Designing a minibinder against a cyanobacterial calcium-binding protein

The target is a calcium-binding protein from Cyanophyceae, possibly a single domain of it: MGGVTIDGKAGFDTIIGTNQNDSLTGGDGNDILTGGGGNDTLRGGTGYDRFNFNSASDGIDKIIDFNVNEDIIAISAQGFGSTDFLAGSTISADQFRIGTGAGDASDRFIYNQKTGALFFDADGIGGAAQVKIATLSTGLAMTNSNIHVF

The starting design is an 87-residue minibinder: DWVLDLDGDFIIIVIRLDDGLAAILEFQDDASAVPFIAEDDDDGPKIVAVLPDASADDLTATVSDDGRTLTARRGDREITMRMRRLD

Predicted structure:
């Protein structure tokens, strides 16, 4: 069985997809999209949009139109490691790196500007392998301020 | 694949079933829910059950004659959902 395609059109919409490969569009307005499990295609549209990730093991989502000036990626403190992240805050600058992998033990999220890949690394340069959680556009001026915790 | 086109300010949570879909449709900033079940039909998905929260005084949900459009109303707010098969 396949996933669903959901188009929210206009308005303030919250869309939580299935555990299959879904296609979710927020449209106009400030929207909240959660792909769920599977490899989802997410499009925020216009406005200030939020892309929720409940855990690093929920597949790899493609975010077609992430806008660093308007949109955020929100990760679950519980799902990503409650000892590293404080719900209600942004991740710290020490926890974010632009590169191909972690550079030190404090890095947790790595954005590869050349490929668009977003990775989570549970212990930075430690023994745990990084896990791809999303593909964004290439060349984004991402910072730690684009990743929030809930 | 099924396509859900929605209009209005909504929350939707969708679970894919073997032969259908279960979902909860809600108004933004409101706890009033409209759960529904849809199943495959010869011409596309068809809503077969809708159970709006009876304790919400002004919440209504109607399904079109063809079973493919759900309209939920609460006060002056409205959500319309149209279902179809991806062509």
């Amino acid at each position: 069985m396949g996933g669903v395609t959901i188009d929210g059109k206009a308005g303030f919409d919250t869309i939580i997809g299935t555990n299959q490969n879904d296609s979710l569009t927020g449209g106009d307005g400030n929207d909240i999209l959660t792909g769920g499990g599977g490899n989802d295609t997410l499009r925020g549209g216009t406005g200030y949009d939020r892309f929720n990730f409940n855990s690093a093991s929920d597949g790899i989502d493609k975010i077609i139109d992430f806008n660093v000036n308007e949109d955020i990626i929100a990760i679950s403190a519980q799902g990503f490691g409650s000892t590293d992240f404080l719900a209600g805050s942004t991740i710290s600058a020490d926890q974010f790196r632009i590169g191909t992998g972690a550079g030190d033990a404090s890095d947790r999220f790595i954005y590869n500007q050349k490929t668009g890949a977003l990775f989570f690394d549970a212990d930075g340069i430690g023994g745990a392998a990084q896990v791809k959680i999303a593909t964004l556009s290439t060349g984004l001026a991402m910072t730690n301020s684009n990743i929030h915790v809930f | 694949d099924w396509v859900l086109d929605l209009d209005g300010d909504f929350i939707i949570i969708v679970i894919r079933l073997d032969d259908g879909l279960a979902a909860i449709l809600e108004f933004q900033d409101d706890a009033s829910a409209v759960p529904f079940i849809a199943e495959d039909d010869d011409d596309g998905p068809k809503i077969v059950a809708v159970l709006p929260d009876a304790s919400a005084d002004d919440l209504t949900a109607t399904v079109s004659d063809d079973g493919r459009t759900l309209t939920a109303r609460r006060g002056d707010r409205e959500i319309t959902m149209r279902m179809r098969r991806l062509d």

All structures and binding effects here are computed, not measured.

The starting design is the first reference, meaning the best design so far, on which swaps are made. The first variant swaps binder Trp2 to Pro, Ile12 to Leu and Asp57 to Ser, and the predicted verdict is a greatly impaired binder. In the reference, Trp2 makes backbone hydrogen bonds with target Thr5, and Ile12 with target Thr14 and Ile16, as neighbouring strands do in a sheet. Binder Asp57 has no steady contact. The variant cannot be placed reliably on the target, so the cause stays open.

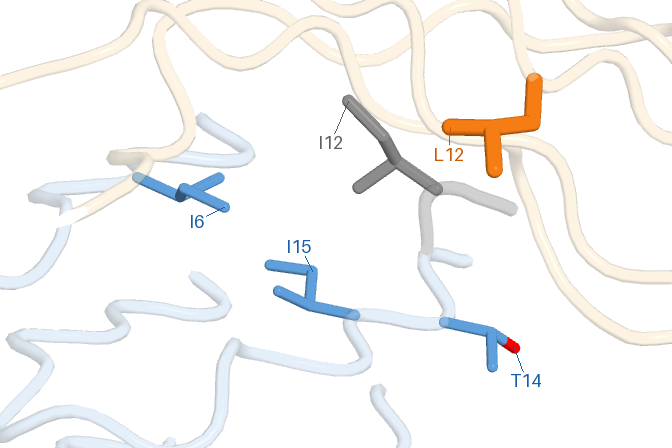
Ile12 to Leu is overlaid on the reference pose, with the old side chain gray, the new one orange, and target Ile6, Thr14 and Ile15 blue. Dashes in these pictures mark polar contacts in a single prediction; the text counts only contacts that most of the models share.

The next design swaps Asp1 to Asn, Leu4 to Tyr, Asp5 to Ala and Leu17 to Phe. The expected effect on affinity is severely detrimental. Binder Leu4 pairs its backbone with target Thr5 and Asp7, while binder Asp5 sits near that same negatively charged Asp7. Alanine should relieve the repulsion, yet no dependable complex emerges from the combination.

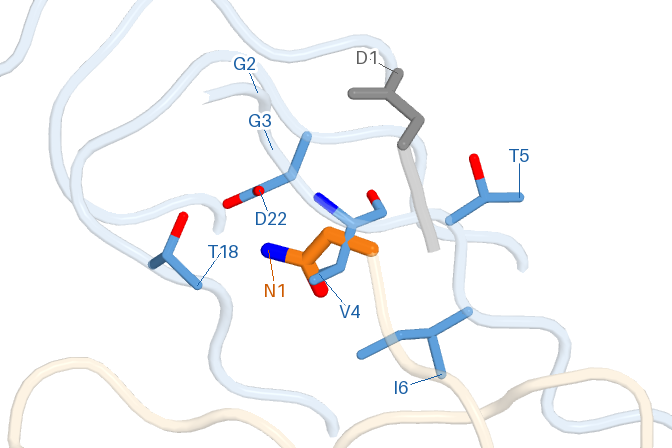
Asp1 to Asn is overlaid on the reference pose near target Gly2, Gly3 and Val4.

Changing Asp1 to Asn, Leu4 to Met, Ile12 to Leu and Leu21 to Pro seems to hurt predicted binding badly. The bound arrangement becomes uncertain. Leu21 only grazes target Val4, but it lies in the binder's third strand, where proline, lacking a backbone NH, may disturb the fold.

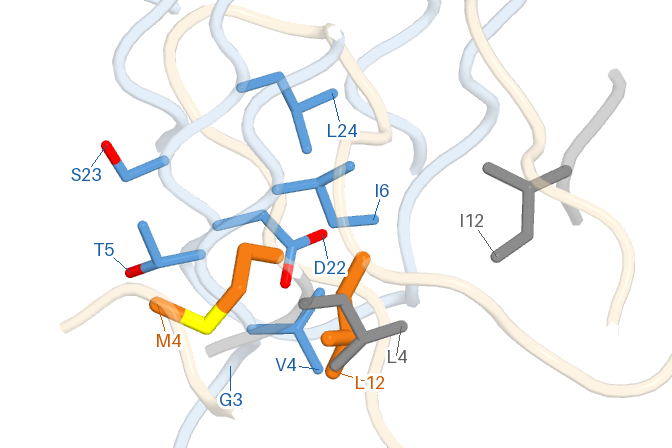
Leu4 to Met and Ile12 to Leu are overlaid on the reference pose near target Val4, Thr5 and Ile6.

Swapping Asp9 to Asn, Ile12 to Met, Arg16 to Lys and Leu17 to Phe places modelled binding far below the reference. Binder Asp9 normally hydrogen-bonds to the backbone of target Phe12. Binder Arg16 does likewise with target Gly2 while lying against target Met1, Thr18 and Gln20. Even similar side chains may miss these geometries, though the variant offers no trustworthy complex to inspect.

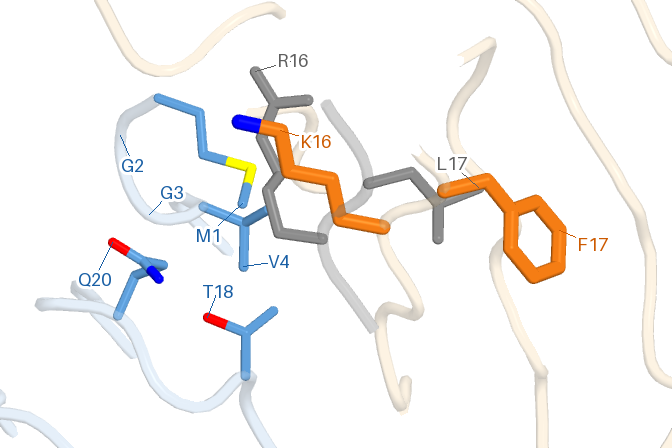
Arg16 to Lys and Leu17 to Phe are overlaid on the reference pose near target Met1, Gly2, Thr18 and Gln20.

With Ile11 to Thr, Ile12 to Leu and Asp18 to Pro, predicted binding appears enhanced. In the binder's second strand, Leu12 keeps the backbone pairing but shifts its packing from target Ile15 to Ile6. Thr11 still rests on target Thr14, a fitting polar neighbour, and Pro18 only brushes target Met1. Leucine may fit this hydrophobic spot better, but it also appears in two losing designs and cannot take sole credit. All three swaps enter the reference.

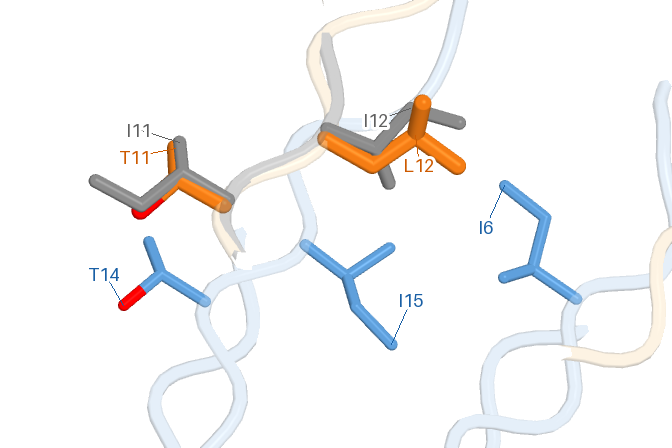
Ile12 to Leu and Ile11 to Thr are shown with target Ile6, Thr14 and Ile15.

Introducing Leu4 to Thr, Val14 to Ser and Pro18 to Trp is expected to lower binding sharply. The reference's Val14 sits against target Val4 and Thr18 and pairs with the backbone of target Ile16. The variant finds no convincing placement, perhaps because both contacting strands lose hydrophobic surface.

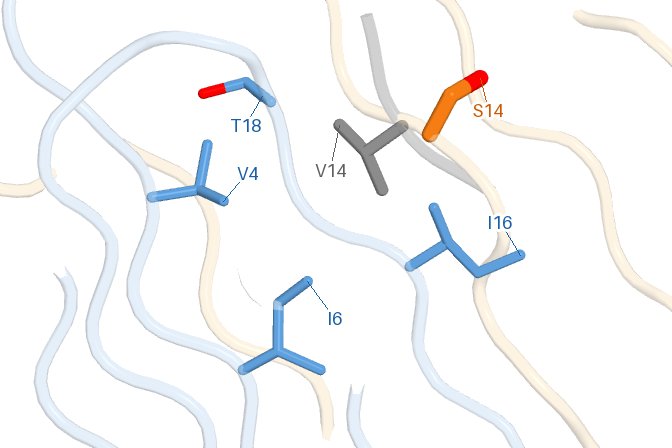
Val14 to Ser is overlaid on the reference pose near target Val4, Ile6, Ile16 and Thr18.

For Trp2 to Pro, Glu78 to Thr and Met81 to Leu, the computed verdict is a much impaired binder. Only Trp2 has a steady contact beforehand, its backbone pairing with target Thr5; the others lie in the binder's eighth strand. Without a reliable complex, an interface effect cannot be separated from an effect on the fold.

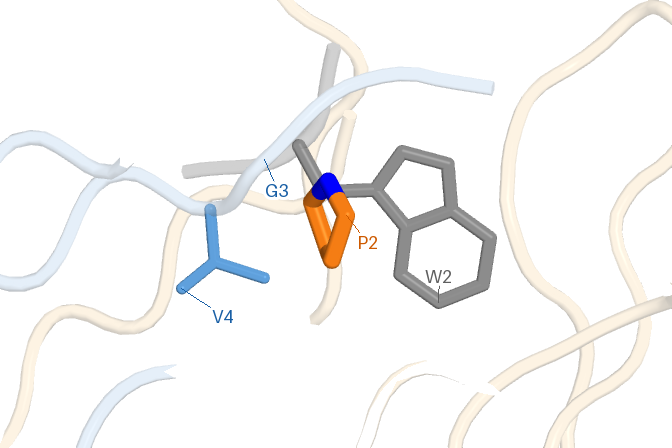
Trp2 to Pro is shown with target Gly3 and Val4.

The predicted effect of Asp1 to Leu, Val3 to Ile and Gly8 to Ser on affinity is strongly detrimental. Val3's packing against target Thr5 dwindles to a glancing contact with isoleucine, and binder Asp5 stops resting on target Lys9. Binder positions 1 and 8 remain marginal contacts. The first strand may be sitting less snugly.

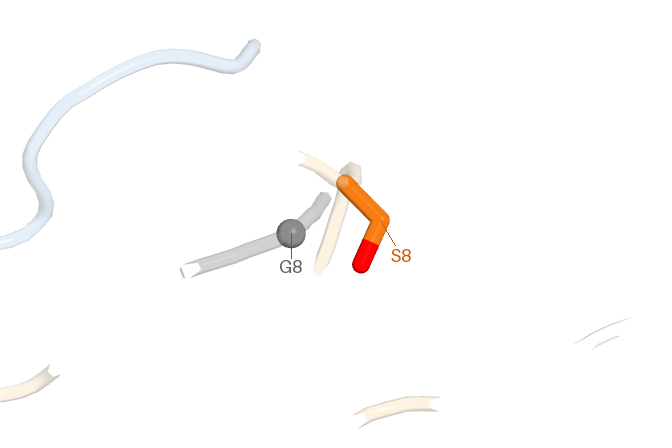
Gly8 to Ser is shown with no target residue close enough to draw.

Changing Leu4 to Val, Leu6 to Lys and Arg16 to Gln seems to do great harm to modelled binding. No clear docking arrangement remains. Binder Leu4 and Leu6 both pair with the backbone of target Asp7, and lysine brings a charge into this hydrophobic stretch. Glutamine may also fall short of arginine's bond to target Gly2.

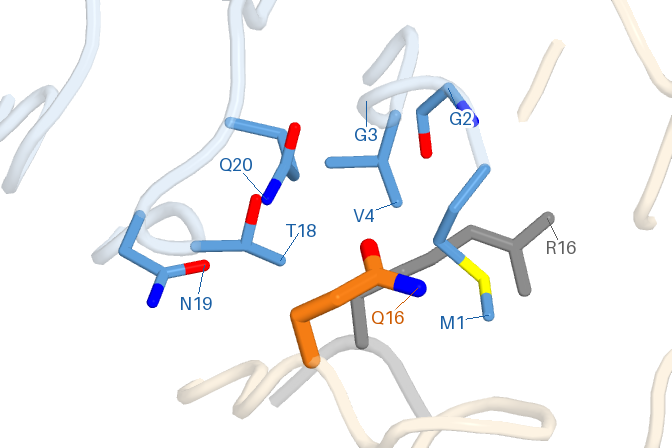
Arg16 to Gln is shown with target Met1, Gly2, Thr18 and Gln20.

A design with Leu4 to Met, Gly8 to Leu and Ile15 to Tyr ranks far below the reference in predicted binding. Met4 retains its backbone bonds and adds packing against target Ile6, and binder Asp9 gains packing against target Phe12. However, binder Trp2 loses its pairing with target Thr5. Leu8 and Tyr15 hardly engage the target. Extra packing may not compensate for a frayed strand end.

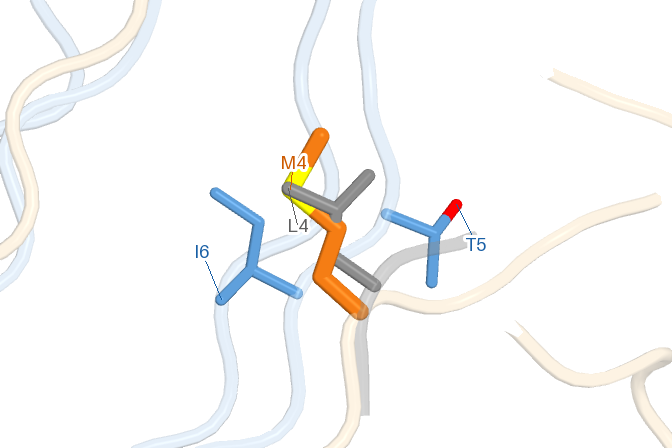
Leu4 to Met is shown with target Thr5 and Ile6.

In the presence of Gly8 to Leu, Asp9 to Thr and Asp19 to Tyr, computed binding appears greatly diminished. The reference's Asp9 lies against target Gly11 and bonds to the backbone of target Phe12, while Asp19 has no steady partner. The variant's placement is uncertain. Glycine permits turns that other residues find costly, so the binder's loop at positions 8 and 9 may be distorted.

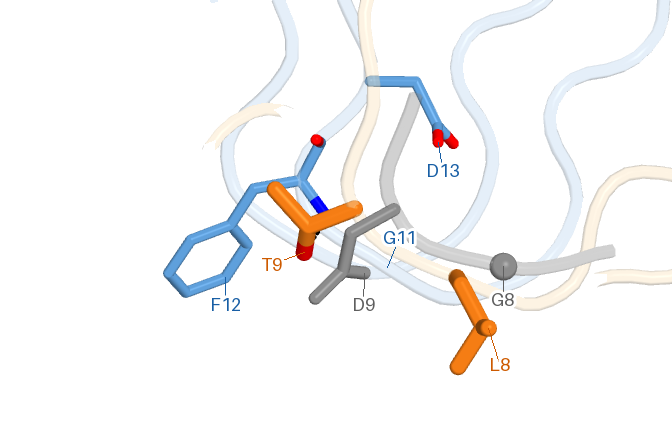
Asp9 to Thr and Gly8 to Leu are shown with target Gly11, Phe12 and Asp13.

Introducing Trp2 to Pro, Ile15 to Glu and Gln28 to Pro is predicted to raise binding. Pro2 adds packing against target Val4 and keeps the backbone pairing with target Thr5, as its carbonyl can still accept a hydrogen bond. Glu15 and Pro28 merely skim target Thr18 and Phe12, respectively. Pro2 also occurs in two much poorer designs, so its value apparently depends on its companions. All three swaps are carried forward.

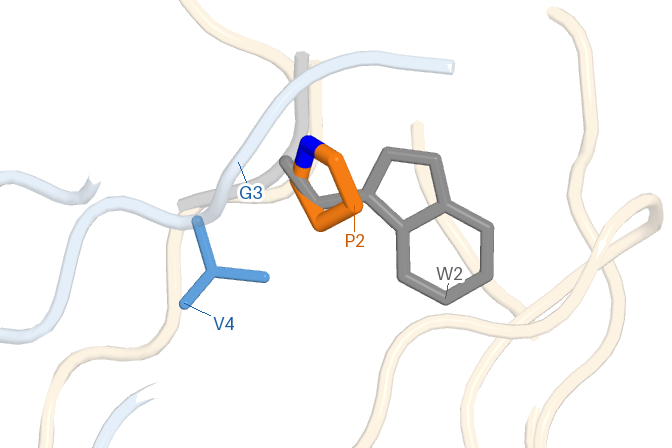
Trp2 to Pro is shown beside target Gly3 and Val4.

For Asp19 to Asn, Glu26 to Arg, Ser32 to Ala and Asp41 to Arg, the predicted verdict is an improved binder. None steadily contacts the target before or after, but binder Asp7 gains a salt bridge with target Lys9. The swaps make a very acidic binder less negative, which plausibly eases repulsion from an aspartate-rich target. This design becomes the reference.

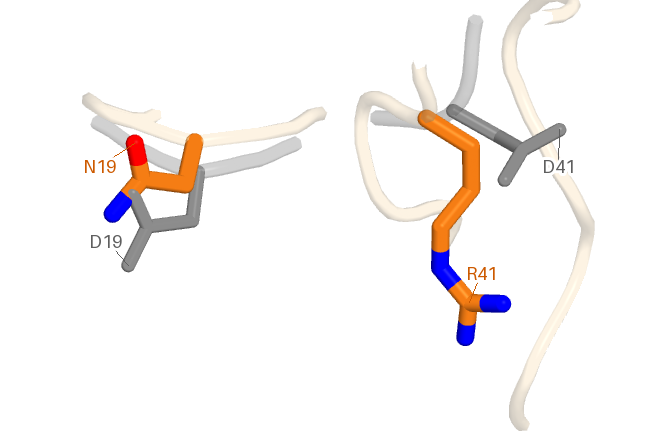
Asp19 to Asn and Asp41 to Arg are shown with no target residue close enough to draw.

The expected effect of Asp5 to Leu, Val14 to Thr and Arg16 to Asp on affinity is detrimental. Leu5 replaces repulsion from target Asp7 with packing, and binder Leu4 reaches target Ile6. Thr14 trades valine's packing for hydrogen bonds to the backbone of target Ile16 and Thr18. Asp16 loses target Met1 and Gly2, and binder Pro2 loses target Val4. The losses around the target's N-terminus seem to outweigh the gains.

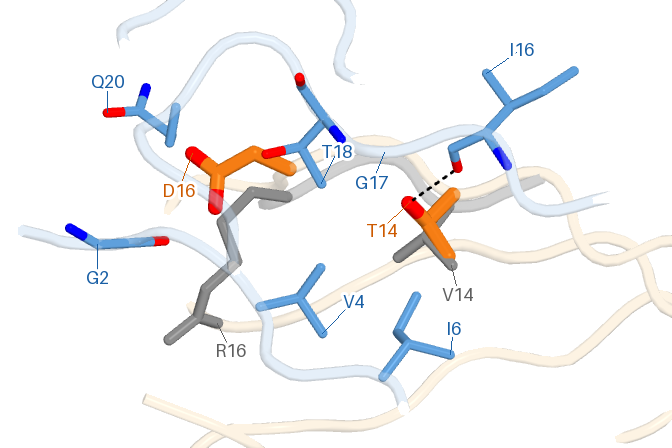
Val14 to Thr and Arg16 to Asp are shown with target Gly2, Val4, Ile16, Thr18 and Gln20.

Changing Gly8 to His, Asp9 to Glu, Leu17 to Met and Leu21 to Glu seems to hurt predicted binding severely. No credible complex results. Glutamate at position 9 may be too long to preserve the bond to target Phe12. Binder Leu21 scarcely meets the target, but a charge there could unsettle the fold.

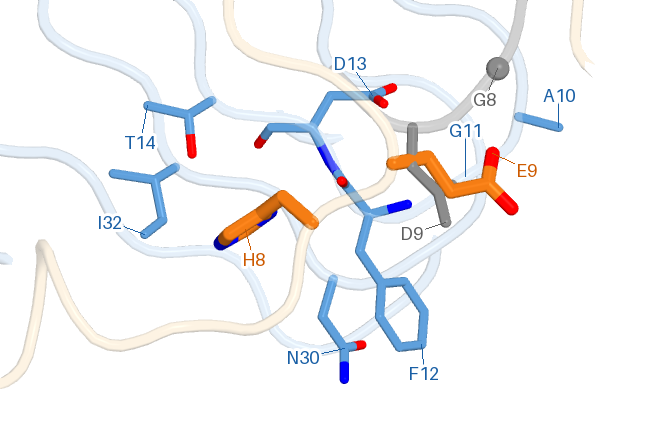
Asp9 to Glu and Gly8 to His are shown with target Ala10, Gly11, Phe12 and Asp13.

Swapping Asp1 to Tyr, Leu4 to Ile and Arg16 to Thr puts computed binding far below the reference. Tyr1 shifts contact from target Gly2 to Met1, and Ile4 adds packing against target Ile6. Thr16 keeps target Thr18 and Gln20 but loses Met1 and Gly2, and binder Asp9 loses its packing against target Phe12. Again, arginine's reach may be what a short side chain lacks.

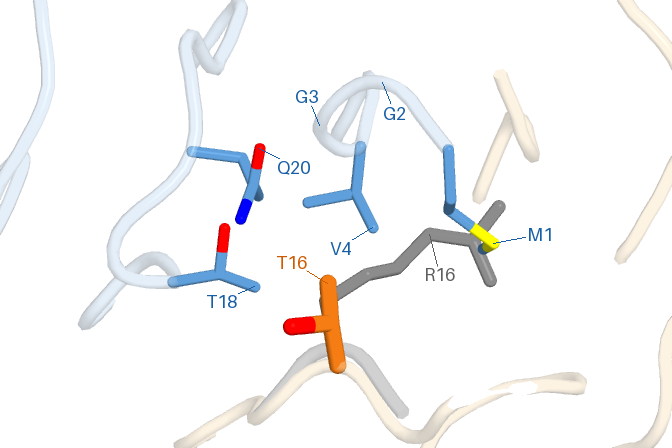
Arg16 to Thr is shown with target Met1, Gly2, Thr18 and Gln20.

With Val3 to Ser, Leu4 to Tyr and Leu12 to Phe, modelled binding appears much diminished. Tyr4 and Phe12 retain the existing contacts, and binder Asp1 gains target Gly3. However, Ser3 only grazes target Thr5, and binder Asp7 loses its salt bridge with target Lys9. The aromatic rings may crowd the interface, but the contacts only partly explain so large a drop.

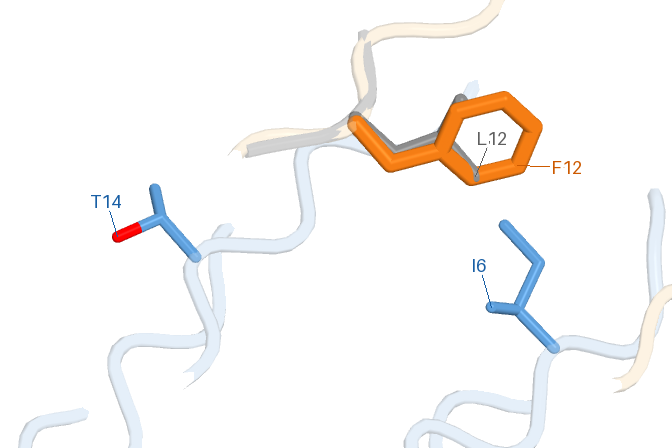
Leu12 to Phe is shown with target Ile6 and Thr14.

Introducing Asp1 to Ser, Leu12 to Asp and Pro18 to Gly is predicted to lower binding steeply. The variant has no well-defined position on the target. Asp12 is the likeliest cause, since it puts a charge where leucine meets the hydrophobic target Ile6.

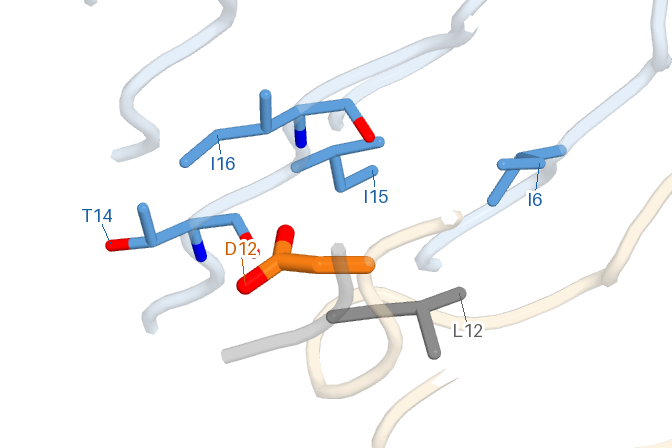
Leu12 to Asp is overlaid on the reference pose near target Ile6, Thr14, Ile15 and Ile16.

For Glu15 to Met, Pro18 to Glu and Leu51 to Ile, the predicted verdict is a roughly equivalent binder. Binder positions 15 and 18 still just brush target Thr18 and Met1, respectively, and position 51 has no steady contact. These peripheral sites seem tolerant, and the reference stays unchanged.

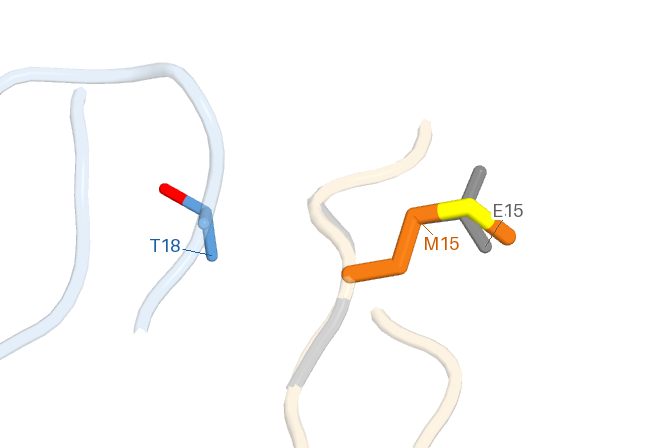
Glu15 to Met is shown with target Thr18.

The best design overall carries Trp2 to Pro, Ile11 to Thr, Ile12 to Leu, Ile15 to Glu, Asp18 to Pro, Asp19 to Asn, Glu26 to Arg, Gln28 to Pro, Ser32 to Ala and Asp41 to Arg. Its interface is confidently modelled, and its predicted binding is far better than the starting design's.

Its sequence is: DPVLDLDGDFTLIVERLPNGLAAILRFPDDAAAVPFIAEDRDDGPKIVAVLPDASADDLTATVSDDGRTLTARRGDREITMRMRRLD

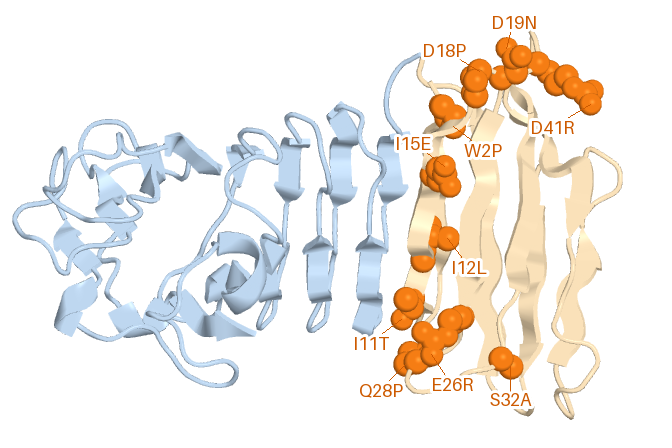
The final complex shows the target in pale blue and the binder in pale orange, with side chains that differ from the start as orange spheres.

The predictions favor a binder that pairs two strands with the target's backbone. Binder positions 2, 4 and 6 pair with target Thr5 and Asp7, and positions 10, 12 and 14 with target Thr14 and Ile16. The favored side chains are nonpolar: Pro2 and Val14 against target Val4, Val3 against target Thr5, Leu12 against target Ile6, Phe10 and Ile13 against target Ile15 and Ile16, and leucines at binder positions 4 and 6. Polar contacts flank these, with binder Asp7 meeting target Lys9, binder Asp9 bonding to target Phe12, and the long binder Arg16 reaching target Gly2. Less negative charge away from the interface also appears favorable.

The predictions disfavor designs with charged or small polar residues at binder positions 6, 12 and 14, aromatic rings at 4 and 12, or replacements for Asp1, Leu4, Gly8, Asp9 or Arg16. Because every swap comes with others, these are patterns across designs and do not isolate single residues. Added packing often accompanies weaker predicted binding when existing contacts are lost, so the favored approach preserves the strand pairing and its polar anchors first.